# Fitting a nanobody to the charged face of Kbp

How does a binder grip a surface that mixes acids, bases and small nonpolar side chains? The bacterial potassium binding protein Kbp poses this problem along a site made of helix, loop and strand, where burying a charge without a partner can be costly.

Target: MSLFSFIRDAGEKLFKKPDATATAQAPAPAAAAPSAPAASQRESVDVLNARAGDAIEAYVAQQNLGIQALDVKYDGATETATISGNAPSQEAAEKAVLCCGNVAHVSKVDNRLTVPQAAETAQFHDVAKGDTLSAIAKKYYGDANKYNAIFEANRPMLSHPDKIYPGQKLRIPKLT

Starting nanobody: EVQLVESGGGLVQAGGSLRLSCVASGIDLDYTKNAWYRQPPGNERDWVATISRFGTRYADSVKGRFTVSRDNAKNTLYLQMNSLEPEDTATYYCWDKYSDIWGQGTLVTVSS

Predicted starting complex, target first:
């Protein structure tokens, strides 16, 4: 997660600015502190988790995926983002899950989004060193020339077909 | 103890306006996420609007007509409702995400 292309995206900088300060204020000192009442420590951690969730939520909202009642909760202990709301399509829901999963310090996404019509789910690929969209298209479709289908399935998060990075997750749509 | 109390509901003609208030106690609204929901008679609660430090968001059905805001000095959440339609008839609830507390609701009735 820490090497995702979203580190270069405004989303990573936006998330770090508001919540990095809050995160830096709580977890390290609490880990080294003398035994404090568990309730007090949990309240501080709960606030930091809620703020991290709200930052991830703002990033997802910026993608204009049309999700109504969007909410993101974050659990720092498991590095899990839980996303809920009403997505207008399966594609929009999958793009929202992708947004959460490409944020630094998100290892899992618990998808609670609803969609009006069930559809076939896309596959997802973790970008490795040396990957290109053409190589990935050959792997999943048997045809390197179909790389643009992958690019379009990851817009607007991808800005250019050649700009993918190790650790990034990509949505691999079904062609047929 | 966190408590949210809505007020400002009532009967209004279509095309009219109302402003709802939600007074919070036991929590500071400055840094939380709040939302308005509504429950039409016999239906599920529907999301209306959200306000947080990252801005405001609105359901498509109310965008351009409703405005959510907060007054930090009064610790109060507001919903300004303009150009009201009969479909806006519902009990309106405020919600605080960080405490997960709901208010008890205020009824808005829009007559044709």
């Amino acid at each position: 997660m820490s090497l995702f292309s979203f580190i270069r995206d405004a989303g990573e900088k936006l998330f770090k600015k508001p919540d990095a300060t809050a995160t830096a204020q709580a977890p390290a000192p609490a880990a080294a502190a003398p035994s404090a009442p568990a309730a007090s420590q949990r309240e501080s951690v709960d606030v930091l988790n809620a703020r991290a969730g709200d930052a991830i939520e703002a990033y997802v909202a910026q993608q204009n995926l049309g999700i109504q009642a969007l909410d993101v909760k974050y659990d720092g202990a498991t590095e899990t983002a839980t996303i809920s709301g009403n997505a207008p399509s399966q594609e929009a829901a999958e793009k929202a899950v992708l947004c959460c999963g490409n944020v630094a310090h998100v290892s899992k996404v618990d998808n609670r989004l609803t969609v009006p019509q069930a559809a076939e789910t896309a596959q997802f690929h973790d970008v490795a060193k040396g990957d290109t969209l053409s190589a990935i298209a050959k792997k999943y479709y048997g045809d390197a020339n179909k790389y643009n289908a992958i690019f379009e399935a990851n817009r607007p998060m991808l800005s250019h077909p050649d700009k993918i990075y190790p650790g990034q997750k990509l949505r691999i749509p079904k062609l047929t | 103890e966190v408590q949210l109390v809505e007020s400002g509901g009532g009967l209004v003609q279509a095309g009219g306006s109302l402003r709802l208030s939600c007074v919070a106690s036991g929590i500071d609204l400055d840094y939380t996420k709040n939302a308005w929901y509504r429950q039409p008679p016999g239906n599920e609660r529907d999301w209306v609007a959200t306000i947080s430090r990252f801005g405001t968001r609105y359901a498509d059905s109310v965008k351009g007509r409703f405005t959510v805001s907060r007054d930090n000095a009064k610790n109060t959440l507001y919903l300004q409702m303009n150009s009201l339609e009969p479909e806006d008839t519902a009990t309106y609830y405020c919600w605080d995400k960080y405490s997960d507390i709901w208010g008890q609701g205020t009824l808005v009735t829009v007559s044709s």

All structures and binding outcomes here are computed, not measured. Numbering is sequential along each chain rather than by an antibody scheme. Each trial alters the template, the best design so far.

## The aromatics and arginine of CDR3 and CDR2

Where does W95F/Y98W land relative to the template?

Prediction: Below it. In CDR3, Trp95 only grazes target Asp71, while Tyr98 rests against target Ala50, Arg51 and Asp54 and hydrogen-bonds to that aspartate. The variant cannot be placed reliably, and the two substitutions' effects cannot be separated.

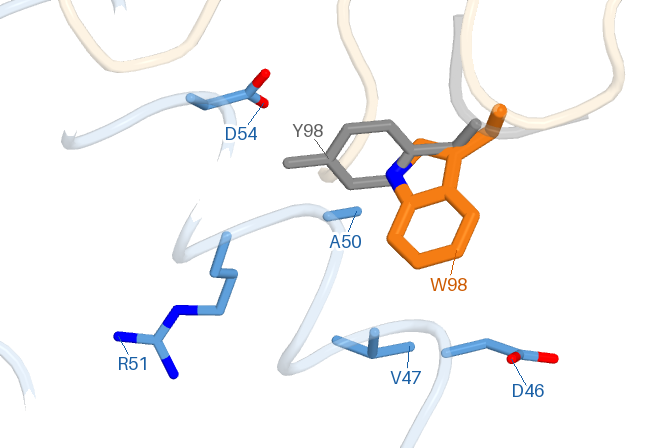
Y98W near target Ala50, Arg51 and Asp54, with the old side chain gray, the new orange and target residues blue. The close-ups each come from a single predicted structure, whose polar contacts are dashed; the text goes by what most predictions agree on, which may be fewer bonds.

With Y98D swapped in, does the binder hold on any differently?

Prediction: Yes, it loses much of its hold. The modelled arrangement is uncertain, but aspartate plausibly gives up the ring's nonpolar contact while bringing negative charge near target Asp54.

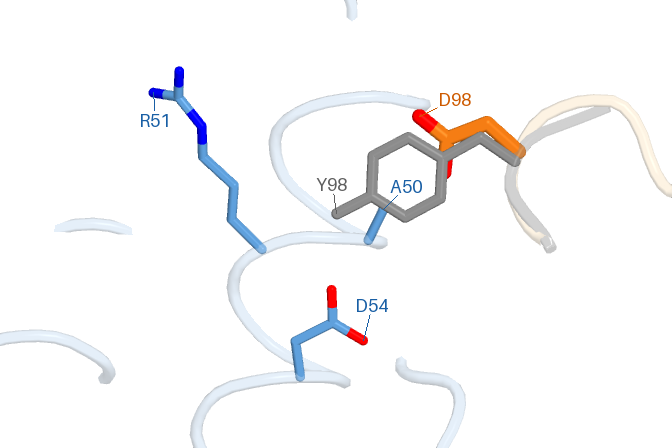
Y98D with target Ala50, Arg51 and Asp54.

Is R57L expected to enhance or reduce affinity?

Prediction: To reduce it sharply. Arg57 in CDR2 forms a salt bridge with target Glu57 and a hydrogen bond to the target's Leu70 backbone. Leucine's side chain can make neither, which may be why this variant finds no dependable placement.

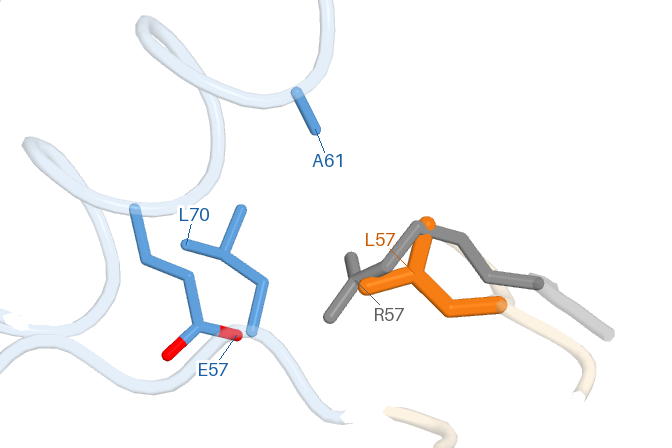
R57L with target Glu57, Ala61 and Leu70.

What is the binding outcome of F54V/Y58H?

Prediction: A large reduction, with no trustworthy complex. In CDR2, Phe54 covers target Asp54, Ala55 and Ala58, whereas Tyr58 only brushes target Gln68. Losing the phenyl ring is the likelier cause, though neither substitution is tried alone.

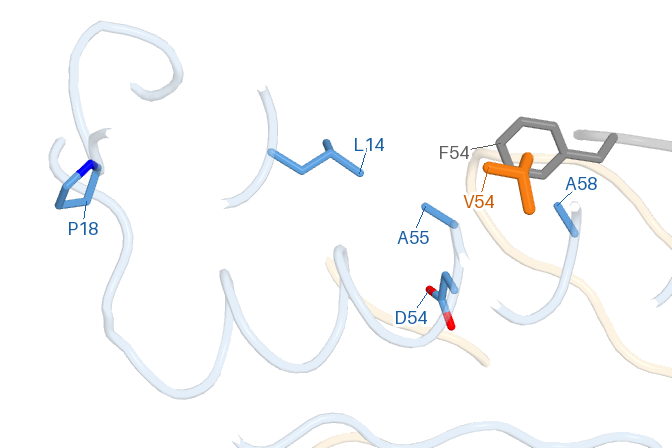
F54V with target Asp54, Ala55 and Ala58.

Would Y98L count as affinity maturation?

Prediction: Yes, and Leu98 joins the template. It trades tyrosine's contacts for new ones with target Asp46 and Val47, where a compact aliphatic group seems to fit better. The gain comes even though binder Tyr31 leaves target Arg51 and binder Lys33 leaves target Asp54.

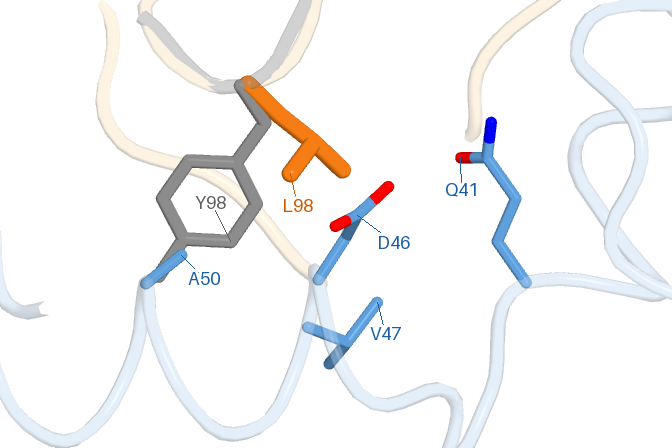
Y98L, with the old binder laid onto the new pose, near target Asp46 and Val47.

## Charged residues across the loops

Does R57K improve or worsen binding?

Prediction: It worsens it greatly, leaving the binding mode unresolved. Lysine keeps the charge, but its single amine may not engage target Glu57 and the Leu70 backbone together as arginine's broad guanidinium does.

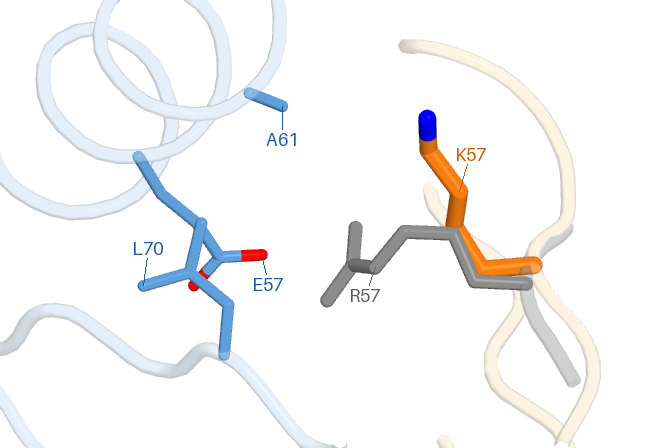
R57K with target Glu57, Ala61 and Leu70.

Where does K33I stand against the template?

Prediction: Far below it. Lys33 in CDR1 pairs with two target acids, Glu57 and Asp71. The variant has no reliable placement, presumably because isoleucine offers those carboxylates no partner.

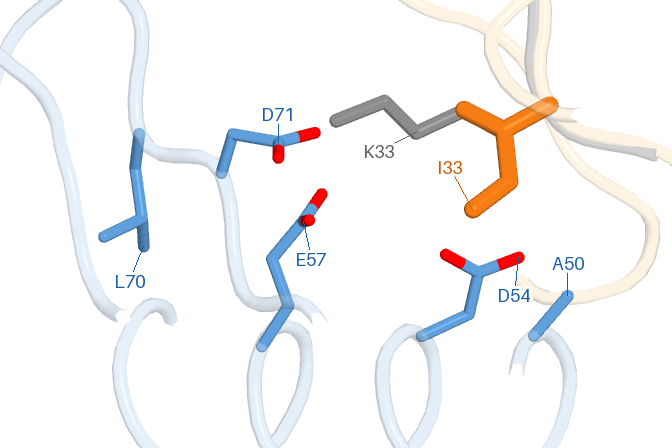
K33I, laid onto the earlier design's pose, near target Glu57 and Asp71.

Does D28L/K97H change the binder's grip?

Prediction: Yes, it loosens. Lys97 in CDR3 forms salt bridges with target Asp54, Glu57 and Asp71 and bonds to the Val72 backbone. Histidine, shorter and mostly neutral, instead touches target Ala50 and Lys73 and hydrogen-bonds to Asp54 and Lys73. In CDR1, Leu28 gains a backbone hydrogen bond to target Gln41 where Asp28 has no steady contact. The lost salt bridges probably outweigh this, though the pair obscures each contribution.

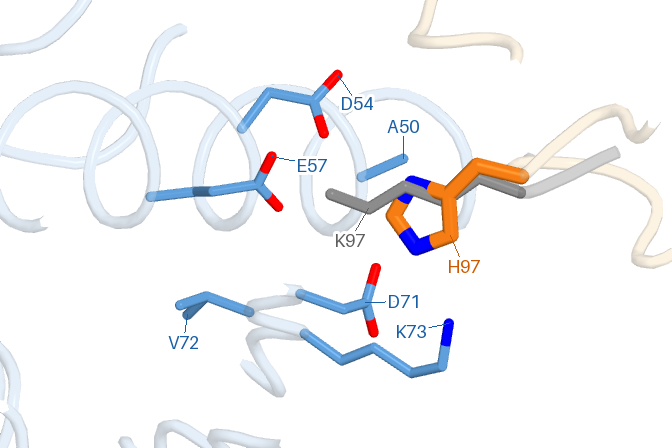
K97H with target Asp54, Glu57, Asp71 and Lys73.

Should R53D raise or lower affinity?

Prediction: Raise it, so Asp53 is carried forward. Arg53 in CDR2 sits close to target Arg51, positive against positive. Aspartate makes no steady contact in this model, so relief of repulsion is the likely benefit.

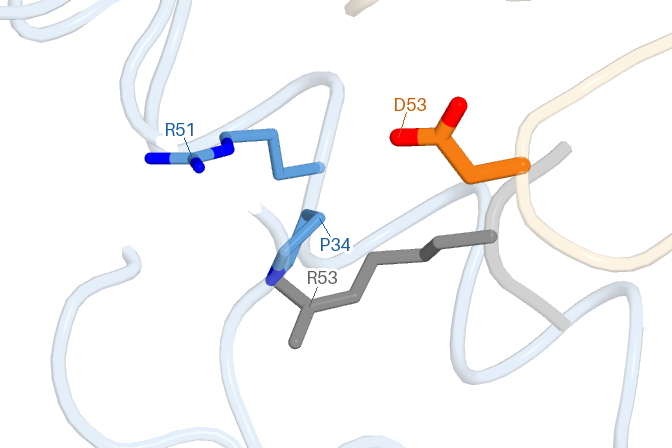
R53D with target Pro34 and Arg51.

What does R57Y do to binding?

Prediction: It causes a large reduction. Tyrosine hydrogen-bonds to target Glu57 and lies against it and Ala61, but loses the salt bridge and the Leu70 backbone bond. In this template, the ring apparently cannot make up for them.

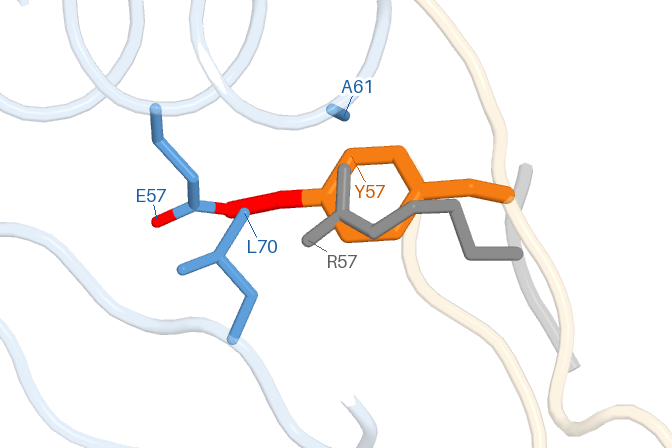
R57Y with target Glu57, Ala61 and Leu70.

## Nonpolar contacts and their neighbours

Is the reversion L98Y an affinity-maturing change?

Prediction: No, it erodes affinity severely. Tyrosine touches only target Ala50, abandoning leucine's contacts with Asp46 and Val47. This again suggests that the aliphatic side chain fits this helix better.

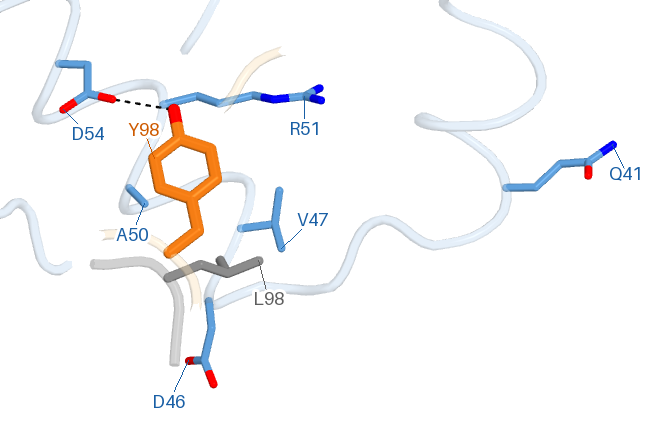
L98Y with target Asp46, Val47 and Ala50.

Is binding better or worse with Y31L/Y58S?

Prediction: Better, and both substitutions enter the template. Tyr31 in CDR1 merely skims the target, whereas Leu31 nestles against target Gln41, Arg42 and Val47 and makes a backbone hydrogen bond with Arg51. Nearby, binder Asp28 gains a salt bridge with target Arg42, and binder Thr32 a hydrogen bond with target Asp54. Ser58, like Tyr58, hardly reaches target Gln68. The contacts point to a better-seated CDR1, although neither substitution is isolated.

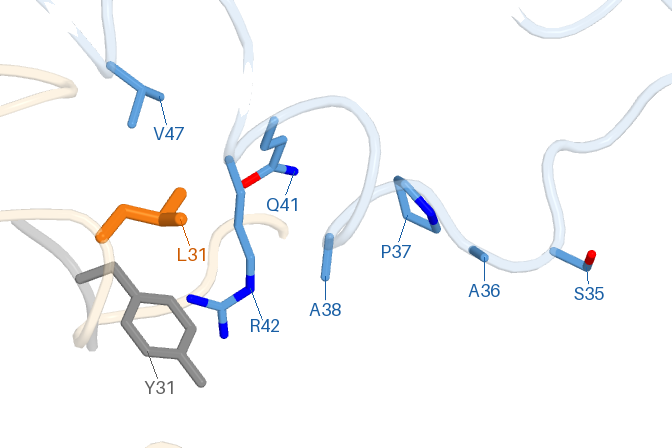
Y31L with target Gln41, Arg42 and Val47.

How does R57Q compare with the template?

Prediction: On par, so Arg57 stays. Glutamine hydrogen-bonds to target Glu57 and keeps contact with Ala61, while binder Lys97 loses its salt bridge to that glutamate. Perhaps the new CDR1 contacts leave the interface less dependent on arginine.

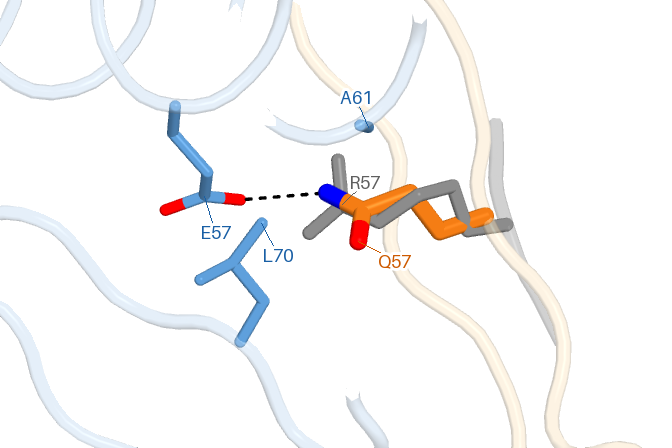
R57Q with target Glu57, Ala61 and Leu70.

If R57L goes into this template, does the hold change?

Prediction: Not really, and the template stands. Leucine keeps only the contact with target Ala61, and binder Asp28 loses its bridge to target Arg42. The same substitution is very damaging in the starting design, so its cost appears to depend on the rest of the interface.

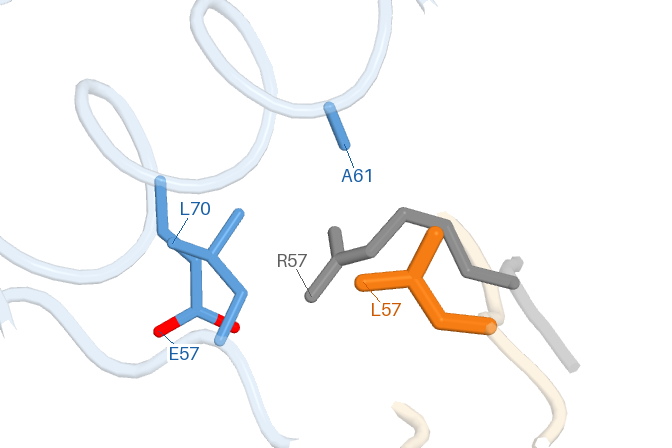
R57L in the later template, with target Glu57, Ala61 and Leu70.

Is D53G/L98R expected to enhance or reduce affinity?

Prediction: To reduce it heavily. Asp53 by now forms a salt bridge with target Arg51, which glycine removes. Arg98 still touches target Val47 but not Asp46. Binder Leu31 also leaves Val47, and binder Asp30 loses a bridge to target Arg42. Either substitution, or both, could be responsible.

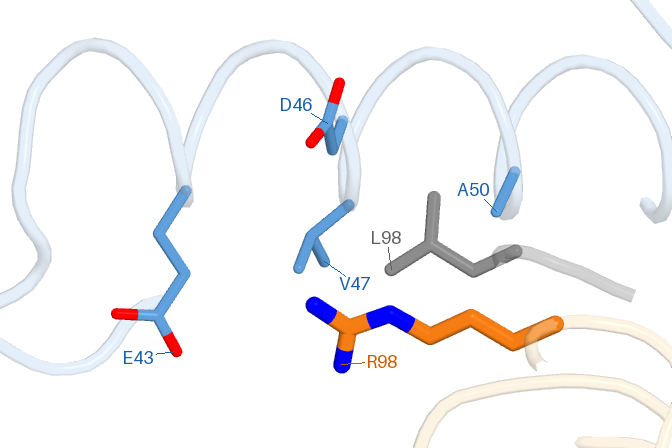
L98R with target Asp46, Val47 and Ala50.

## The whole interface

The best design carries Y31L/R53D/Y58S/Y98L. It has a confidently modelled interface and is predicted to bind far better than the starting nanobody.

Final nanobody: EVQLVESGGGLVQAGGSLRLSCVASGIDLDLTKNAWYRQPPGNERDWVATISDFGTRSADSVKGRFTVSRDNAKNTLYLQMNSLEPEDTATYYCWDKLSDIWGQGTLVTVSS

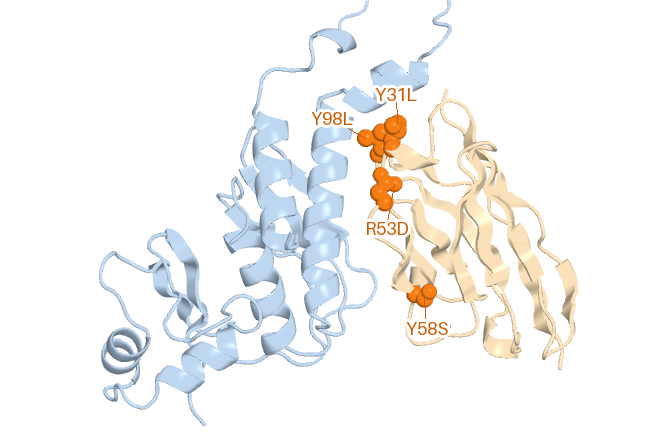
The final complex, target pale blue and binder pale orange, with side chains that differ from the start as orange spheres.

What does Kbp want from a binder? The predictions favor matching each charged patch. Binder Lys33 and Lys97 serve the acidic cluster of target Asp54, Glu57 and Asp71. Binder Asp53 meets target Arg51, while binder Asp28 and Asp30 meet target Arg42.

They also favor leucines at binder positions 31 and 98 around target Val47, and keeping binder Phe54 over target Ala55 and Ala58. Framework Trp47 and Asp60 contact the target loop at Gln68, though neither is varied. Arginine is the safest choice at binder position 57, with glutamine and leucine tolerated only in the final template.

The predictions argue against a positive charge facing target Arg51, neutral replacements for the two lysines, and aromatic or charged side chains at binder position 98, although some of that evidence comes from paired substitutions.